Scientist: What surface does this small helical binder cover on its target, the rhodanese domain-containing protein CG4456-like isoform X4 from Hetaerina americana?
The target sequence: MMKWSIFFAAVSTVFWVSRAMEHTDLDYNELIEVRKSRDILLIDVRNRDELEGGSIPDSINVPLGELEAALKMDDQEFETQYKHKKPEKDAEIVFSCRSGNRSRRAMDLARTLGYDKSKHYIGGWLDWAEKTKN
The starting binder: SGRDRRYYRRARRLARQIERAARNPGNQRQVERLLRRLARVIKRWAPGSGEINGIVEDLQDFVGDPRARRKFLKSVKDLQKALRKYYRRRLAQ

Computed backbone of the complex, before any changes:
């Protein structure tokens, strides 16, 4: 009897941790749904010249090489440089790049800086452009 | 300049070789070797091009993943366009 109770508690804890980790990686449909259902900040971490070919609507651009300094600078400096209010630590930020690698690194960095609701769009600009072309 | 022309020709040739080799999934080791050579050329010629370096980084991530094959082939074509665009901008300077 007592062994089974410990087993159920341990299994529940592992299941909960696994489910929490799965919520950080958004595909296209999940990104669309999240943007409809709640207020998120989409940050494109591509380099500035990559945006010449297009960007996801209502995103801001903070190149990955600038991201740590950007999240550490004061609010007014951030707003002047990126034309957007600096996100609060509890903000839900979704990072995007071209294909998913840089945005995962951006998410991991932001989480180390206390942005614990950070996620990333795994498909990136390649996926977005393909799914939204006429 | 003559330097830009030599680098562009070398990078273009490598990108075309990568495209041809990548048509057969059995050529993965050859594609990886060509991609390493291309990355070295880009580091010497166009280290400041975010577009070119971003595409090269994606190619390096995709090359070992069979599920990313379509993205790989598209990205090789995007690279060829980016190389030509960068070269034309260098000539205008």
């Amino acid at each position: 009897m007592m062994k089974w109770s410990i087993f159920f508690a341990a299994v529940s804890t592992v299941f909960w941790v696994s489910r929490a980790m799965e919520h950080t990686d958004l595909d296209y449909n999940e990104l669309i749904e999240v943007r409809k259902s709640r207020d998120i900040l989409l940050i494109d971490v591509r380099n500035r010249d990559e945006l010449e070919g297009g960007s996801i609507p209502d995103s801001i651009n903070v190149p990955l090489g600038e991201l740590e300094a950007a999240l550490k600078m004061d609010d007014q400096e951030f707003e002047t440089q990126y034309k957007h209010k600096k996100p609060e630590k509890d903000a839900e930020i979704v990072f995007s790049c071209r294909s998913g690698n840089r945005s995962r690194r951006a998410m991991d960095l932001a989480r180390t800086l206390g942005y614990d609701k950070s996620k990333h769009y795994i498909g990136g600009w390649l996926d977005w452009a393909e799914k939204t072309k006429n | 300049s003559g330097r830009d022309r030599r680098y562009y020709r070398r990078a273009r040739r490598l990108a075309r070789q990568i495209e041809r080799a990548a048509r057969n999934p059995g050529n993965q080791r050859q594609v990886e070797r060509l991609l390493r050579r291309l990355a070295r050329v880009i580091k010497r010629w166009a280290p400041g091009s975010g577009e070119i370096n971003g595409i090269v980084e994606d190619l390096q991530d995709f090359v070992g993943d069979p599920r990313a094959r379509r993205k790989f082939l598209k990205s090789v074509k995007d690279l060829q366009k980016a190389l030509r665009k960068y070269y034309r901008r260098r000539l205008a300077q």

Colleague: It covers a largely polar patch of helices and loops, with acidic D49, E50 and E52 near basic R98, R102 and R105. The binder faces it with its third and fourth helices. All structures and effects on binding here are computed, not measured.

Scientist: The starting binder is our template, the best design so far. Its E57 and R89 form salt bridges with the target's R105 and E52. What do E57R and R89D do together?

Colleague: They bring a large predicted loss, with no reliable placement of the binder. Each swap probably sets like charges against each other.

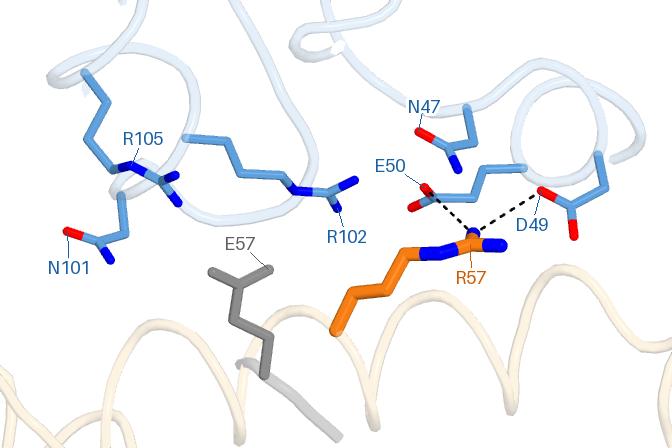
E57R near the target's N101, R102 and R105, with the old side chain gray, the new one orange and target residues blue. Dashes in these pictures mark polar contacts in a single prediction; the discussion ignores those that don't recur across predictions.

Scientist: And R89H alone, at that bridge to the target's E52?

Colleague: The prediction is about level, so the template stays. Histidine makes no lasting contact, suggesting the bridge is dispensable.

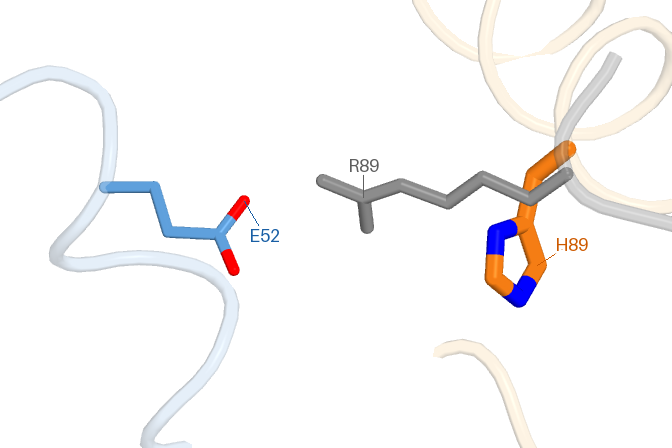
R89H beside the target's E52.

Scientist: The binder's loop residue S49 grazes the target's D49, while its K77 has no regular partner. What about S49D with K77D?

Colleague: Essentially no predicted change, and neither is kept. Neither aspartate engages the target, but the binder shifts, trading contacts with the target's D49 and R98 for others with N47, R102 and R104. These may cancel out.

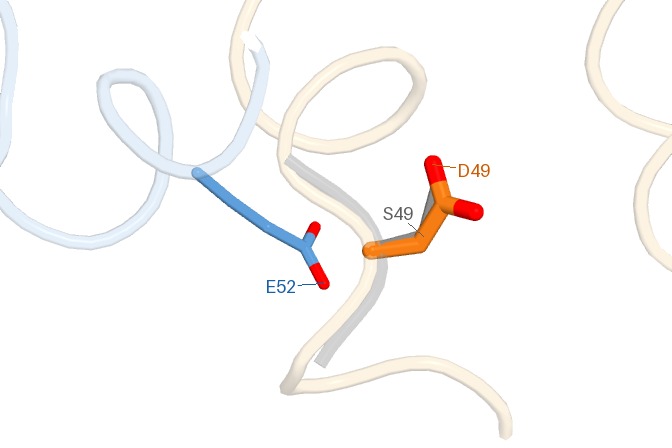
S49D and the target's E52, with the old binder overlaid on the new pose.

Scientist: The binder's I55, in helix 3, rests against the target's R98. How does I55K fare?

Colleague: It comes out far behind in the prediction, without a dependable pose. Isoleucine's branched hydrocarbon probably fits against the arginine, whereas lysine brings a competing positive charge.

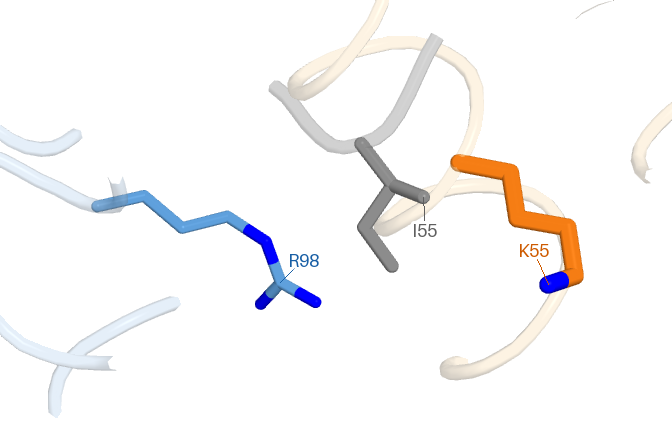
I55K beside the target's R98.

Scientist: In the same helix, D58 forms a salt bridge with the target's R98 and a hydrogen bond with S99. What about D58V?

Colleague: The predicted loss is large, and the binder's position becomes uncertain. Valine can make neither bond, which likely explains it.

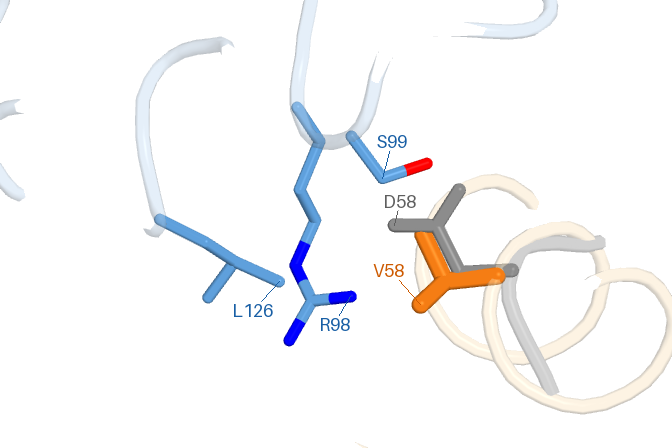
D58V overlaid on the earlier pose, with the target's R98, S99 and L126.

Scientist: The next step pairs G54L with I55E. The binder's G54 brushes the target's E50 and R102, and I55 lies against R98.

Colleague: The pair falls far behind in the prediction, with no trustworthy pose. Leucine may crowd the interface, or glutamate may poorly replace a hydrophobic contact despite its complementary charge.

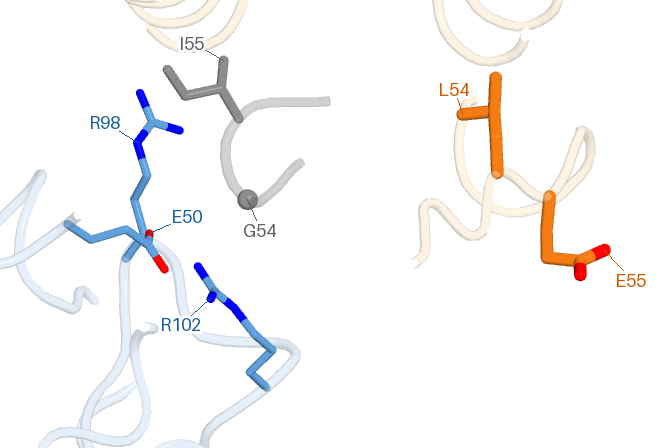
G54L and I55E overlaid on the earlier pose, with the target's E50, R98 and R102.

Scientist: D61, also in helix 3, touches and hydrogen-bonds to the target's N101. What does D61N do?

Colleague: It gives a large predicted gain and joins the template. Asparagine still lies against N101 but loses the hydrogen bond, so the contacts don't explain the gain. Perhaps a neutral amide costs less than a carboxylate to draw out of water.

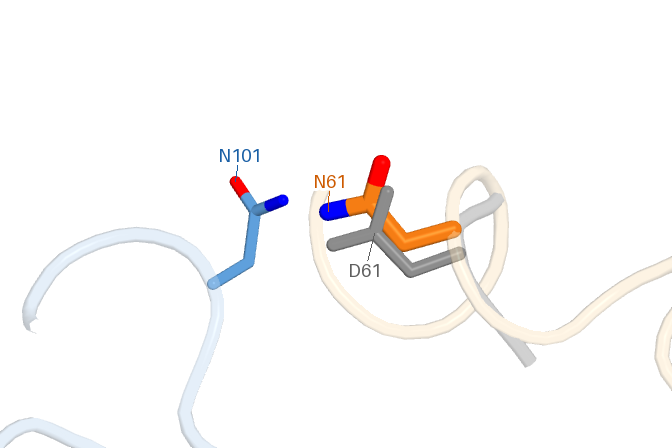
D61N beside the target's N101.

Scientist: What about E57N with R70H? The binder's E57 bridges to the target's R105, and R70, in helix 4, just reaches the target's E130.

Colleague: That is a large predicted loss. Asparagine only skims the target's N101 and R102, and histidine has no stable partner. Losing the R105 bridge is a plausible cause, though neither swap is isolated.

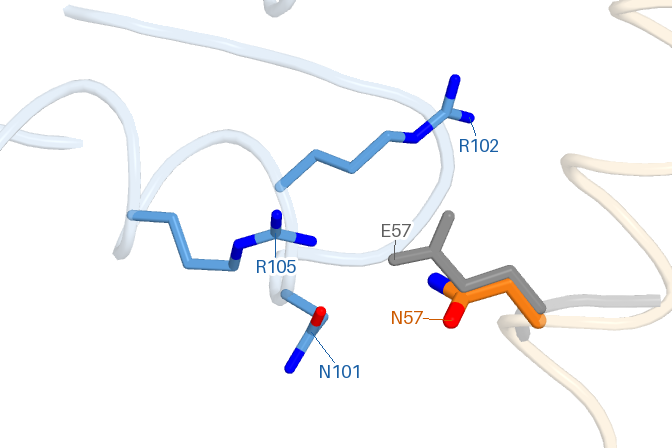
E57N with the target's N101, R102 and R105.

Scientist: And S49T, where the binder's serine lightly touches the target's D49?

Colleague: It comes out behind in the prediction. Threonine keeps the same faint contact, so the cause is unclear.

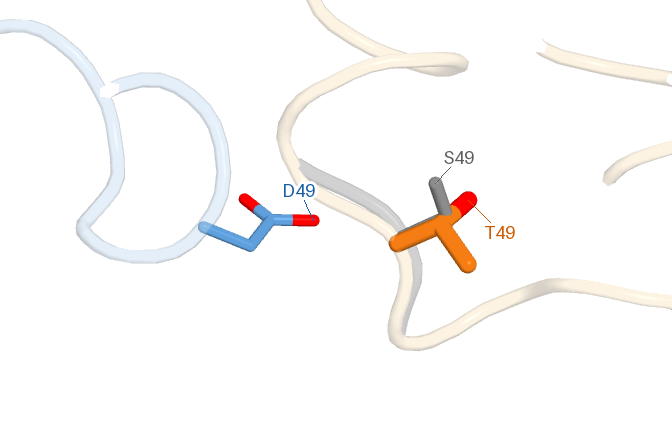
The binder's S49T beside the target's D49.

Scientist: The binder's E51 makes a backbone hydrogen bond to the target's D49, and I55 meets R98. How do E51Y and I55D fare?

Colleague: Far behind in the prediction, with no convincing arrangement. A charged residue again replaces isoleucine's hydrophobic surface, but the bulky tyrosine could share the blame.

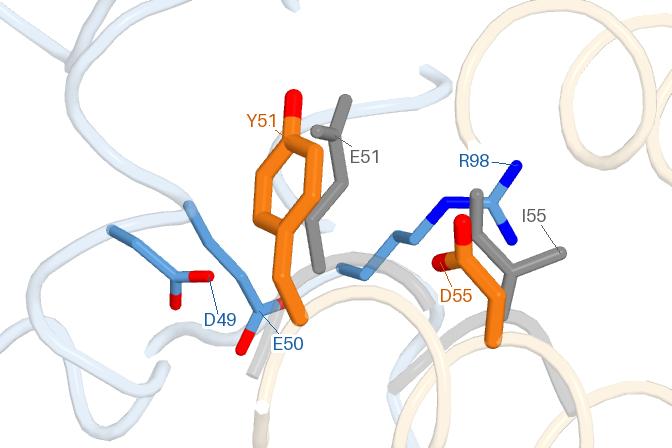
E51Y and I55D overlaid on the earlier pose, with the target's D49, E50 and R98.

Scientist: S75, in the binder's helix 4, hydrogen-bonds to the target's R98. What happens with S75E?

Colleague: A large predicted loss follows, and the binder has no clear placement. Glutamate may be too long here, or too close to the binder's D58 and D78, acids that already engage R98.

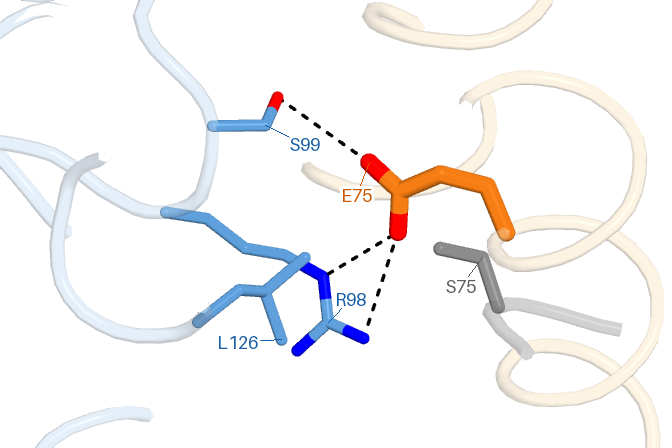
S75E with the target's R98, S99 and L126.

Scientist: Consider G50S with D58Y. The binder's G50 bonds through its backbone to the target's D49, while D58 presses against R98 and bonds to it and S99.

Colleague: This step lands far behind in the prediction, lacking a credible pose. Removing the aspartate could suffice, as D58V suggests, so serine's effect is unknown.

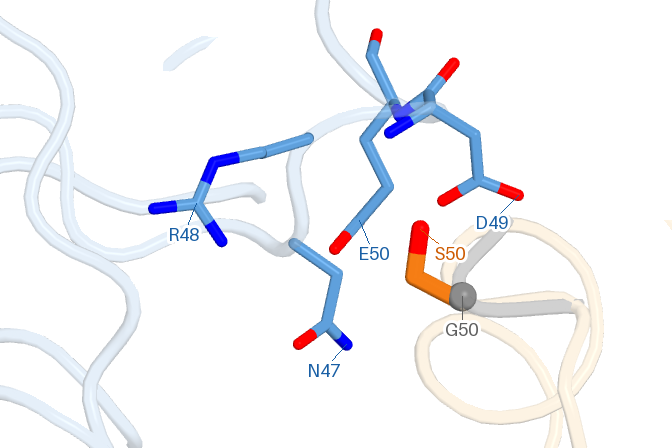
G50S overlaid on the earlier pose, with the target's N47, R48, D49 and E50.

Scientist: What about E51V with G54A? The binder's E51 has that backbone bond to the target's D49, and G54 grazes E50 and R102.

Colleague: They come out ahead in the prediction, and both enter the template. Valine keeps the backbone bond and nestles against the target's D49 and E50, while alanine's contacts stay light. The binder's R70 gains a bridge to E130, though D58 fits less closely against R98. Removing an acid beside two target acids may help, as may alanine's preference for helices, but their shares can't be separated.

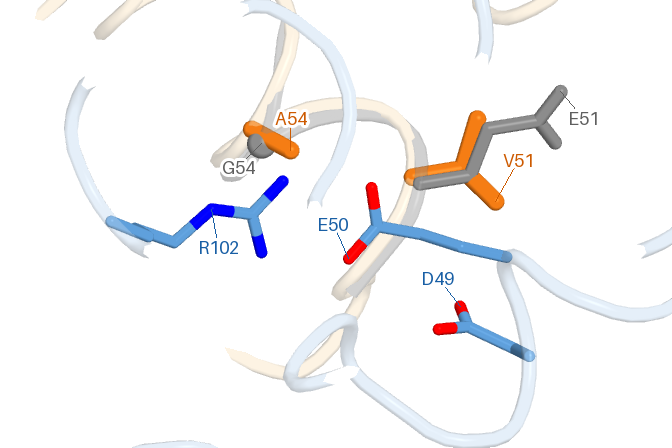
E51V and G54A with the target's D49, E50 and R102.

Scientist: The binder's I55 sits against the target's R98, and K74, in helix 4, brushes L126. What of I55M with K74A?

Colleague: The result is a large predicted loss. Methionine scarcely reaches R98, and alanine has no lasting contact. The binder's D58 moves against R98, but S75 and D78 lose their bonds to it, and R70 loses E130. Isoleucine's shape may matter beyond its hydrophobicity, although K74A could contribute.

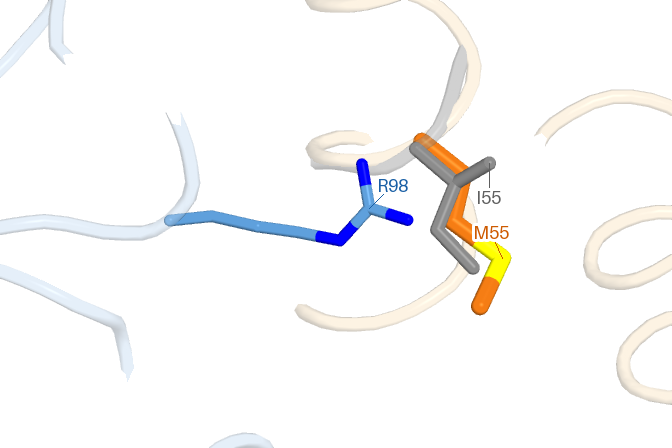
I55M beside the target's R98.

Scientist: The binder's K43, in helix 2, and V56, in helix 3, have no persistent target contacts. What do K43Q and V56I change?

Colleague: The prediction holds about even, and the template stands. Neither new residue engages the target, which probably explains it.

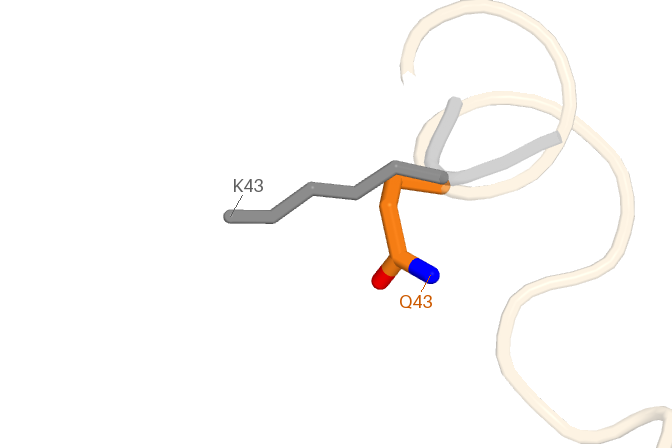
K43Q, with no target residue close enough to draw.

Scientist: And K74M with S75Q, where the binder's lysine skims the target's L126 and its serine bonds to R98?

Colleague: They fall far behind in the prediction. Glutamine keeps the R98 bond, but methionine finds no regular partner, and the binder's F62 and R70 lose the target's L126 and E130. A longer residue at 75 may push the helix away, though both steps replacing K74 lose that E130 bridge.

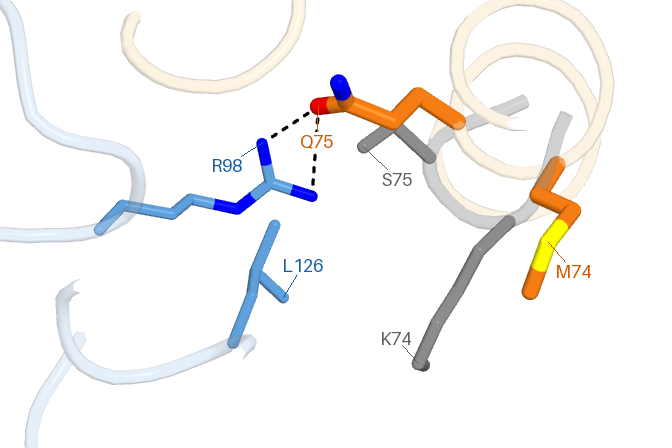
S75Q and K74M with the target's R98 and L126.

Scientist: What does D58E do, given the binder aspartate's bonds to the target's R98 and S99?

Colleague: It produces a large predicted loss. Glutamate retains both bonds and leans on S99, and the binder's G50 and K85 gain bonds to the target's N47 and E52. However, the binder's F62 leaves L126. The extra methylene may displace the helix, so charge alone seems insufficient.

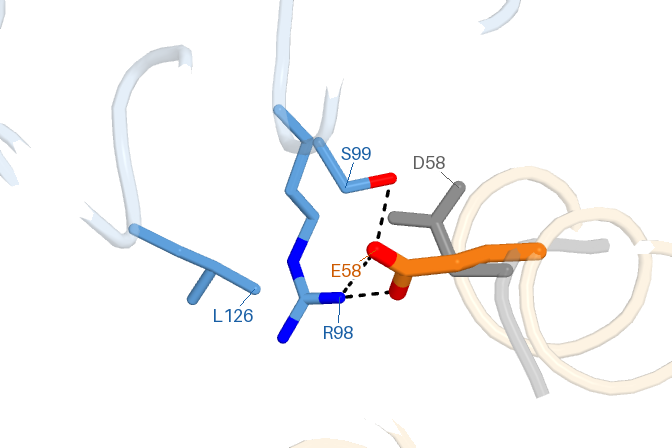
D58E with the target's R98, S99 and L126.

Scientist: Which design is best overall, and what does this target want?

Colleague: The template carrying E51V, G54A and D61N comes out far ahead of the start in the prediction, with a confidently modelled interface.
Its sequence: SGRDRRYYRRARRLARQIERAARNPGNQRQVERLLRRLARVIKRWAPGSGVINAIVEDLQNFVGDPRARRKFLKSVKDLQKALRKYYRRRLAQ

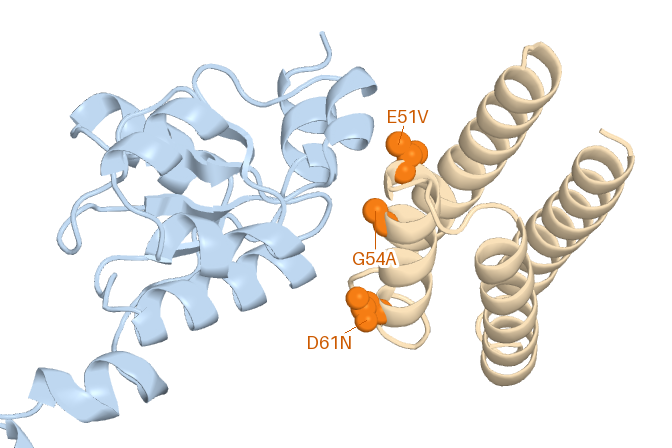
The final complex, with the target pale blue, the binder pale orange and the changed side chains as orange spheres.

Colleague: The predictions favor a close fit around the target's R98: branched, hydrophobic I55, short, acidic D58 and small, polar S75 on the binder, supported by D78. They favor neutral asparagine at binder position 61 and, as a pair, valine at 51 and alanine at 54 near the target's D49 and E50. They also appear to favor keeping the binder's E57 against R105, F62 against L126 and R70 against E130, though no step isolates those contacts. The binder's R89 bridge looks optional.

The changes to avoid, by these predictions, are charge at binder position 55, longer side chains at 58 or 75, and loss of the acid at 58. Even a complementary charge seems to need the right size and position.